The surface this binder covered was mostly helical: a stretch of largely nonpolar side chains, bordered by charged residues and a little exposed sheet. It belonged to a stress-response A/B barrel domain-containing protein from Porphyromonas. All structures and binding outcomes here were computed, and none was measured in an experiment.

Target sequence: MIRHIVMFKLKEELSERDLTDIISRAKTELEALVPKIDVLRDLKVYTNVNPKEEYHFSLIADLDKFEDVEVYALHPDHMAIVTGLIKPNLAKRACVDIVV

Starting design, an 81-residue minibinder: GGGSMSEKILEAMTIAATAIFELAKKNGLSQEEREDLAMDVGYDIYENSDEDDDEYYEYYLKAIEKAAKRVLELAEKKRKK

Predicted complex (target, then binder):
Amino acid sequence: MIRHIVMFKLKEELSERDLTDIISRAKTELEALVPKIDVLRDLKVYTNVNPKEEYHFSLIADLDKFEDVEVYALHPDHMAIVTGLIKPNLAKRACVDIVV
Amino acid sequence: GGGSMSEKILEAMTIAATAIFELAKKNGLSQEEREDLAMDVGYDIYENSDEDDDEYYEYYLKAIEKAAKRVLELAEKKRKK
Repeated sequence: MIRHIVMFKLKEELSERDLTDIISRAKTELEALVPKIDVLRDLKVYTNVNPKEEYHFSLIADLDKFEDVEVYALHPDHMAIVTGLIKPNLAKRACVDIVV
Repeated sequence: GGGSMSEKILEAMTIAATAIFELAKKNGLSQEEREDLAMDVGYDIYENSDEDDDEYYEYYLKAIEKAAKRVLELAEKKRKK
């Protein structure tokens, strides 16, 4: 099984209220992908509790195999969330894919 | 079926993102680079498209051309190291 882990830093000009709102919406919308995307076994969004770190929140997705990561990433429902919510507010992204 | 302009834009974004992802993959870019480039072209199409704009196809082609050039630039930098 592959665990896809992504960390997101949002733009510095966003207020704390905007940050909280965007992360809450991202959690709701991204976690709702699980029943919509066949290769996606699970997806959870977590807020970073350490205010001194640059990344604001993370995503952890579980998939059967590494080839499924691109199927998930390029899925239209995922693309809609990325273009409509994440990308407009994103400053930095980091990703790792691990075997679990 | 006949979709709204939003559905046509979503389809266009997905096709372009897939094409750029595959181009980046064939040029040896990392998974993170492929995803970033694919999402960038999708966003360029989304941001610069208007449901009622007859020129949305020109924005689509320009976005793809820009993304493909970026793939080749990044691939060249990797070969120079």

The binder's first helix lay across the target's L74, P76, M79 and A80, while its second reached from the target's F66 to P88. Salt bridges linked the binder to the target's E70, K87 and R93. Each variant was made by swapping binder residues in the best design so far.

## Variant 1: positions 22, 36 and 39

The predicted verdict on E22→L + D36→Q + M39→F was destabilizing for binding. The swaps removed a like-charge pairing with the target's E70, but also the acid that bridged to its R93 and the flexible methionine against its M79 and V82. No reliable pose emerged to show which swap mattered, and the starting design stayed.

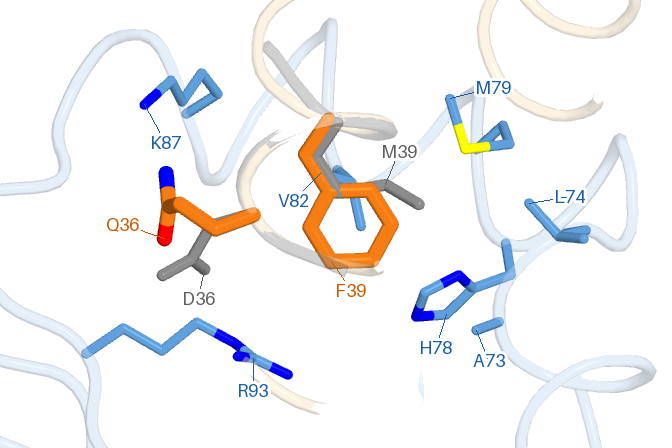
M39→F and D36→Q near the target's M79, V82 and R93, with old side chains in gray, new ones in orange and target residues in blue. These views use one predicted model apiece and draw its polar contacts as dashes; some don't hold up in repeat predictions, and the text doesn't count them.

## Variant 2: positions 17 and 43

The A17→S + Y43→K variant was predicted to be a far weaker binder and was dropped. The alanine had touched the target's M79, and the tyrosine its T83, K87 and P88. The variant could not be placed with confidence, though lost nonpolar contact and a positive charge near the target's K87 were both plausible causes.

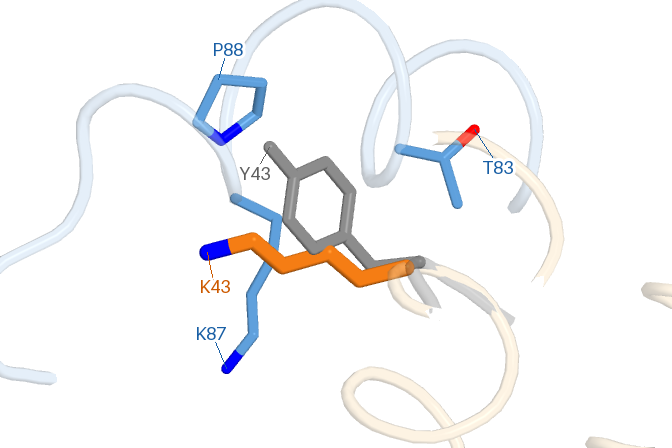
Y43→K laid onto the earlier design's pose, beside the target's T83, K87 and P88.

## Variant 3: positions 32, 57 and 81

The sequence containing E32→N + Y57→K + K81→Q bound more tightly in the prediction, and all three swaps were kept. In the second helix, the glutamate had grazed the target's R93, A94 and C95, and the asparagine still only brushed R93 and C95. The other positions, in the third helix and at the chain's end, had no lasting contact before or after, so the contacts left the gain unexplained.

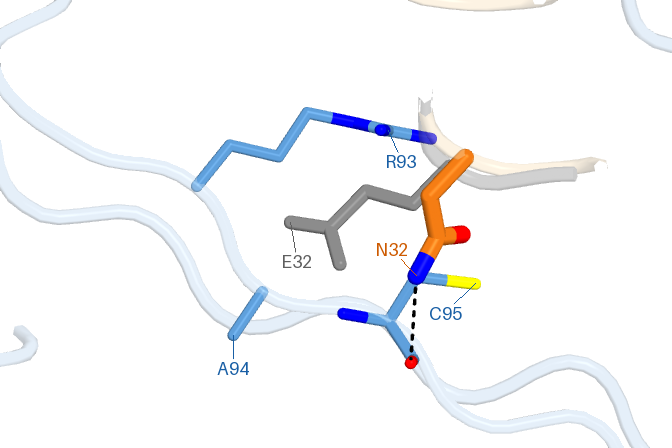
E32→N beside the target's R93, A94 and C95.

## Variant 4: positions 25 and 35

K25→E + E35→K was a large computed regression from the best design so far. The lysine had formed a salt bridge with the target's E70, while the glutamate had bridged to its R93 and touched its A73. Reversing both charges probably turned attraction into repulsion, although there was no dependable pose to inspect.

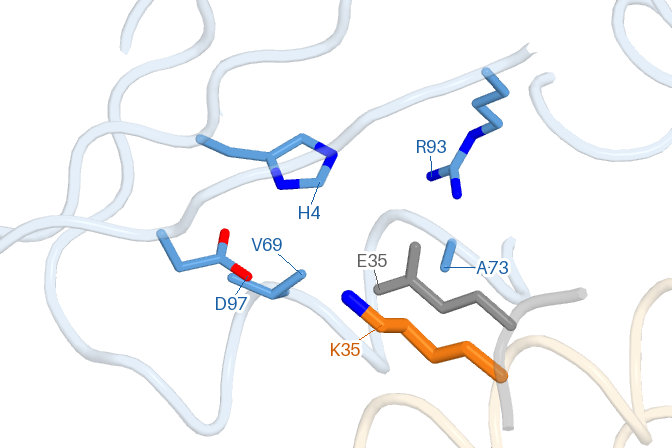
E35→K with the target's V69, A73 and R93.

## Variant 5: position 13

M13→I improved predicted affinity and was carried forward. This first-helix methionine had touched the target's M79 and T83, whereas the shorter, branched isoleucine touched only M79. Elsewhere, the binder's M39 picked up the target's K87 and L90, and the binder's Y43 lost the target's T83. A compact hydrophobic residue may have let the helices settle into a better fit.

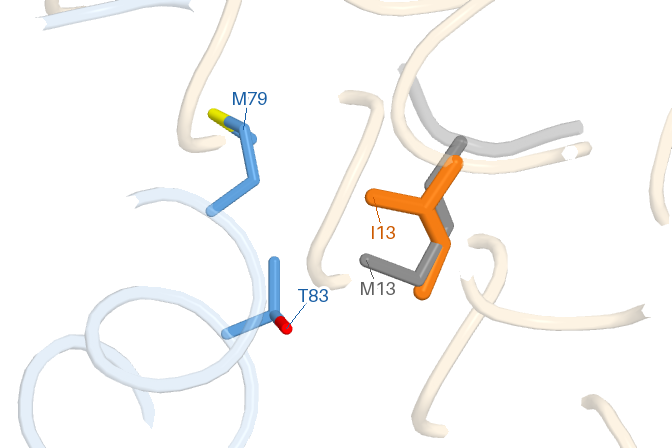
M13→I beside the target's M79 and T83.

## Variant 6: positions 22 and 48

E22→H + N48→S was modelled as stabilizing for binding, and both swaps were kept. In the first helix, an acid close to the target's acidic E70 gave way to a histidine that lightly brushed its E70 and L74. The binder's N32 also settled against the target's C95 and hydrogen-bonded to its backbone. Relief of repulsion was a likely contributor, but the swap at position 48, which made no steady contact, was never tested separately.

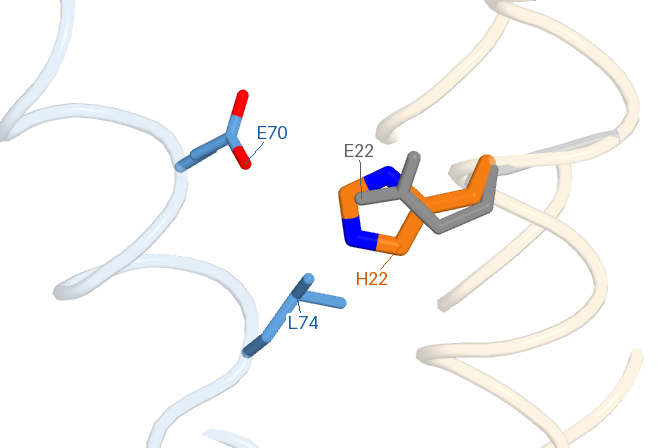
E22→H beside the target's E70 and L74.

## Variant 7: position 14

The T14→V variant was about equal to the best design so far in predicted binding and was not adopted. Valine, similar in shape to threonine, kept the contact with the target's P76 and added its M79. The binder's H22 also gained a hydrogen bond to the target's E70, yet these additions brought no clear benefit.

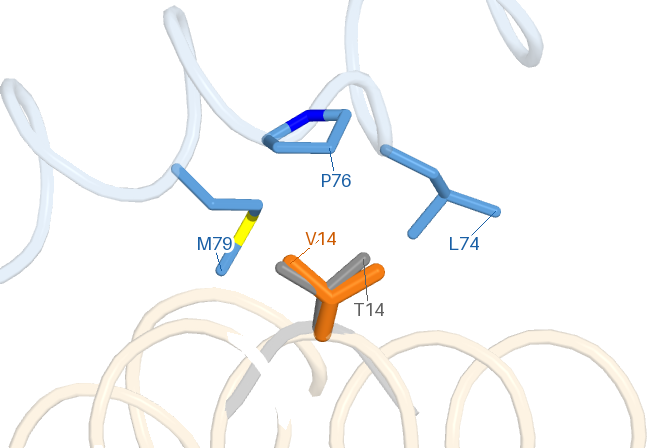
T14→V among the target's L74, P76 and M79.

## Variant 8: positions 10, 13 and 31

The sequence containing L10→F + I13→M + Q31→M was expected to bind far more loosely and was set aside. Phenylalanine kept leucine's contact with the target's A80 but lost its P76, and the binder's M5 came away from A80. Methionine 13 regained the target's T83, and methionine 31 reached its V69 as well as F66. Undoing the helpful isoleucine probably cost something, and the bulky ring may have added to the loss.

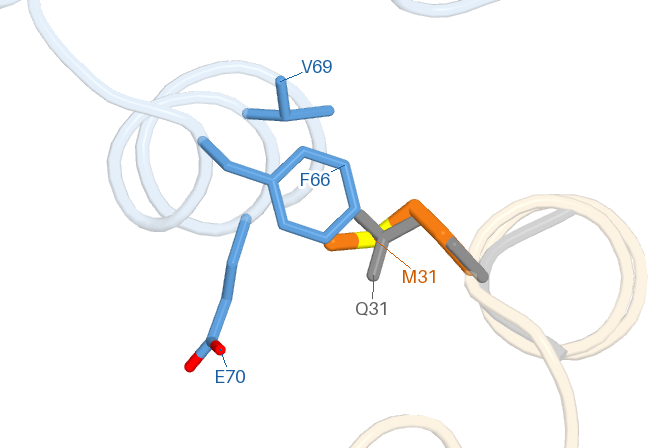
Q31→M beside the target's F66, V69 and E70.

## Variant 9: positions 13, 21 and 25

I13→H + F21→A + K25→Y was a large predicted step back, with no trustworthy pose. The first helix gave up a hydrophobic partner for the target's M79, a ring against its E70 and L74, and the salt bridge to E70. Any of these losses could have contributed.

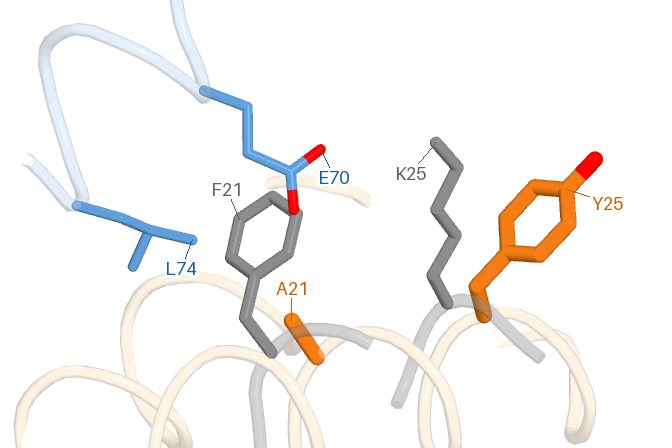
F21→A and K25→Y near the target's E70 and L74.

## Variant 10: position 43

Y43→L weakened predicted affinity, so the tyrosine stayed. Leucine still met the target's K87 and P88, but other second-helix contacts shifted: the binder's N32 and M39 left the target's C95 and L90, respectively, and both engaged its R93. The broad tyrosine side chain may have held this helix in a more favorable position.

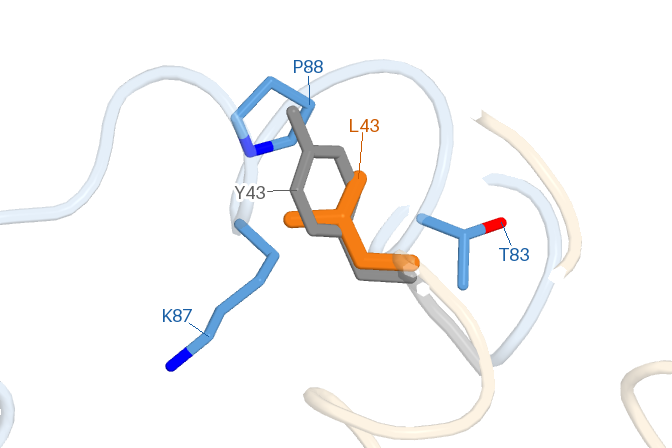
Y43→L beside the target's T83, K87 and P88.

## Variant 11: position 31

The computed verdict on Q31→F was destabilizing for binding. Glutamine had rested against the target's F66, and the ring extended that contact to its V69 and E70. Next door, however, the binder's N32 traded its hold on the target's C95 for a hydrogen bond to R93. The same trade had accompanied Y43→L, suggesting it was a poor one.

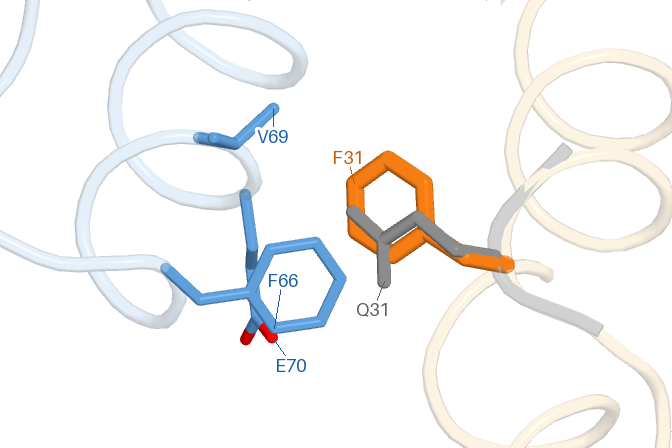
Q31→F beside the target's F66, V69 and E70.

## Variant 12: position 59

The Y59→D variant was essentially no different in modelled binding and was not kept. Neither residue at this third-helix position made steady contact with the target. The binder's N32 lost its close packing against the target's C95 but retained the backbone hydrogen bond.

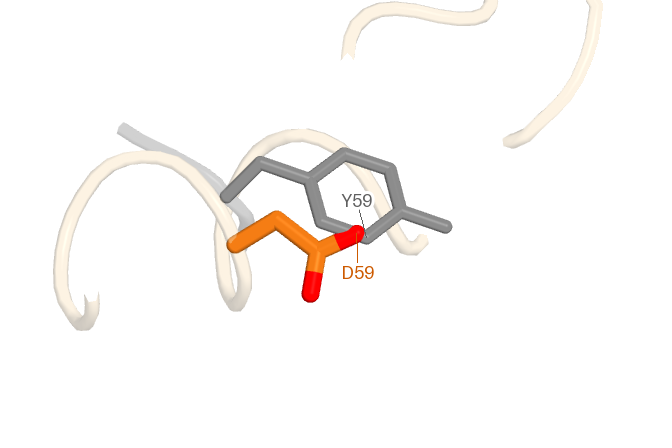
Y59→D, with no target residue close enough to draw.

## Variant 13: positions 15 and 53

The sequence containing I15→K + D53→E was predicted to bind about as tightly as before, and neither swap was retained. These positions, in the first helix and a loop, had no consistent target contact in either form, which probably explained the tolerance.

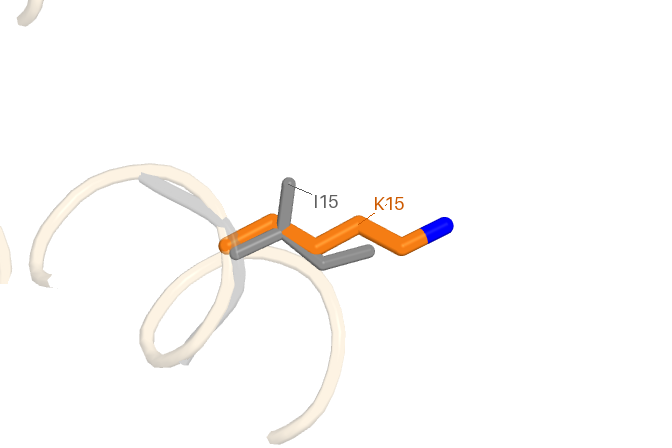
I15→K, with no target residue near enough to show.

## Variant 14: positions 12 and 42

A12→K + G42→A was a predicted regression from the best design so far. Position 12 stayed off the interface. Glycine 42 had skimmed the target's T83, and alanine skimmed its M79 too. Meanwhile, the binder's M5 and I13 lost the target's A80 and M79, respectively, and the hydrogen bond to the target's C95 backbone disappeared, suggesting that the binder sat differently.

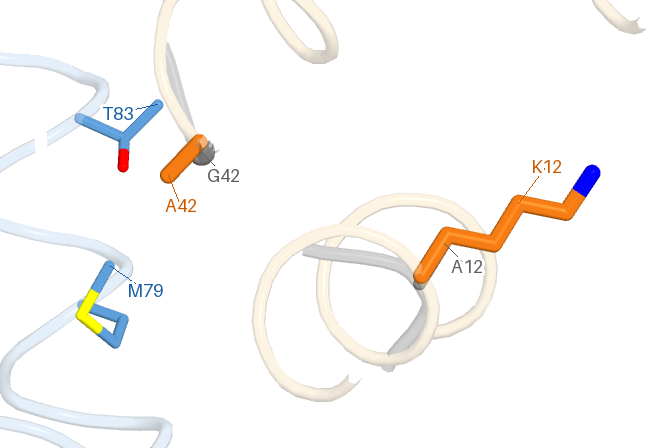
G42→A and A12→K, shown with the target's M79 and T83.

## Variant 15: positions 13 and 21

I13→A + F21→Y sharply weakened computed affinity and was discarded. Alanine no longer reached the target's M79, while tyrosine kept the ring's contacts with its E70 and L74. The binder's L10 also lost the target's P76, and the binder's N32 moved its hydrogen bond from the target's C95 to R93. Lost bulk at position 13 was a plausible cause, though the new hydroxyl could not be ruled out.

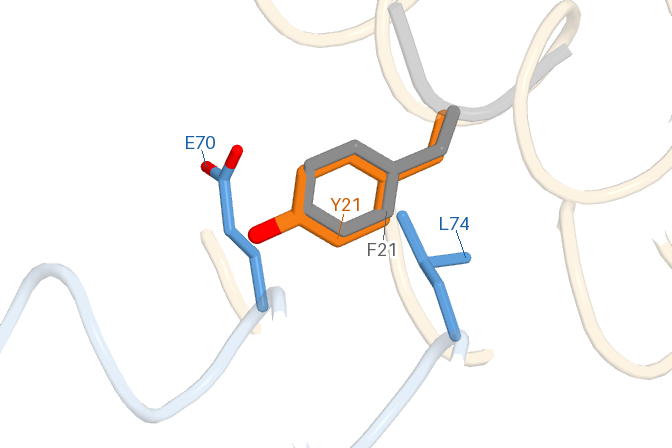
F21→Y beside the target's E70 and L74.

## Variant 16: positions 25 and 43

K25→L + Y43→F was predicted to destabilize binding and was not kept. Leucine gave up the salt bridge to the target's E70 and found no steady replacement, while phenylalanine preserved the contacts with its K87 and P88. The missing charge pair seemed the likelier cause, despite a new hydrogen bond from the binder's H22 to the target's E70, but neither swap was tried alone.

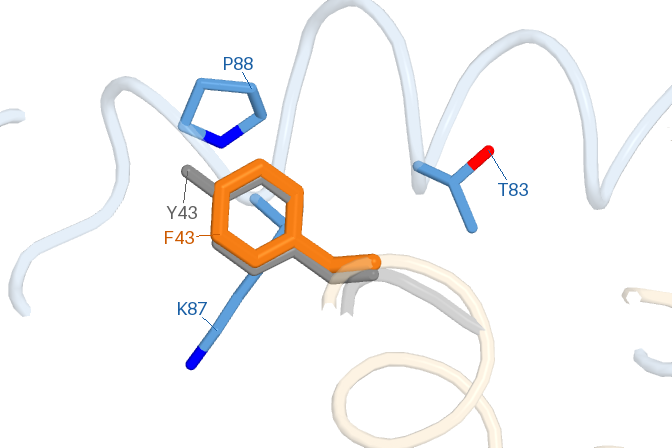
Y43→F beside the target's T83, K87 and P88.

## Variant 17: position 3

The G3→L variant roughly matched the best design so far in predicted binding, and glycine stayed. Neither residue in this N-terminal loop held on to the target, so the added hydrophobic surface apparently went unused.

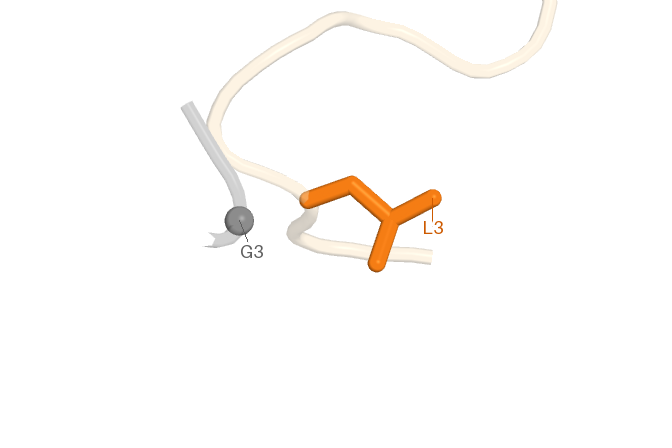
G3→L, with no target residue within drawing distance.

## Variant 18: position 12

The sequence containing A12→K alone bound with about unchanged tightness in the model and was not adopted. The position still made no steady contact, though the binder's N32 lost its packing against the target's C95. This pointed to G42→A, alone or in combination with the lysine, as the source of the loss in variant 14.

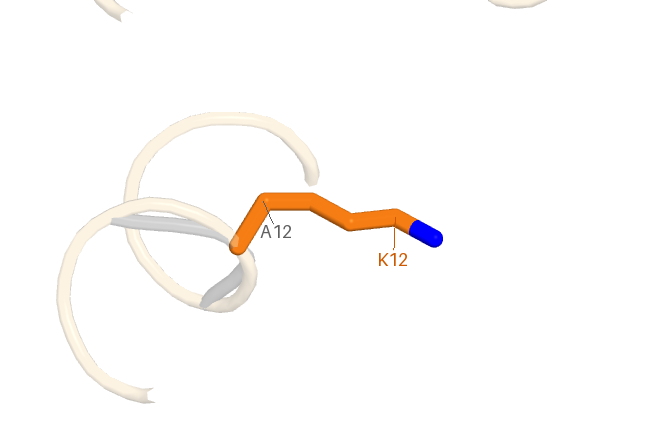
A12→K, with no target residue close enough to appear.

## The final design

The best design overall came from variant 6 and carried M13→I + E22→H + E32→N + N48→S + Y57→K + K81→Q. Its predicted binding was far better than the start's, and its interface was modelled with confidence.

Final sequence: GGGSMSEKILEAITIAATAIFHLAKKNGLSQNEREDLAMDVGYDIYESSDEDDDEYKEYYLKAIEKAAKRVLELAEKKRKQ

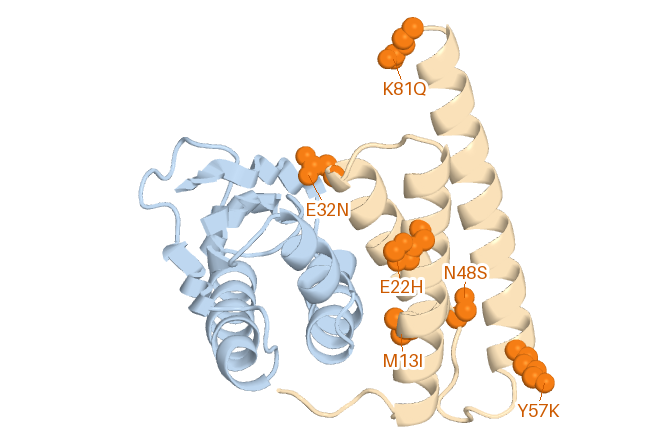
The whole final complex, with the target in pale blue, the binder in pale orange and side chains that differ from the start as orange spheres.

## What this target wants from a binder

Along the binder's first helix, the predictions favored largely nonpolar contact, with L10, I13, T14, A17, T18 and F21 covering the target's L74, P76, M79 and A80. The clearest preference was for compact, branched isoleucine over methionine at position 13. In the second helix, M39 lay against the target's V82, K87 and L90, and the binder's tyrosines 43 and 46 covered the target's T83, G84, K87 and P88. Tyrosine was preferred to leucine at 43, glutamine to phenylalanine at 31, and probably glycine to alanine at 42.

Around that core, the favored designs matched charges: the binder's K25 with the target's E70, the binder's E35 and D36 with the target's R93, and the binder's D40 with the target's K87. The best also had no acid at position 22 and used N32 to hydrogen-bond to the target's C95 backbone, although those swaps were only tested alongside others.

The predictions argued against combinations that removed or reversed salt bridges or stripped hydrophobic bulk from the first helix's contact face. They also gave little reason to enlarge a side chain just to touch more of the target, since a new contact could come at the expense of its neighbors.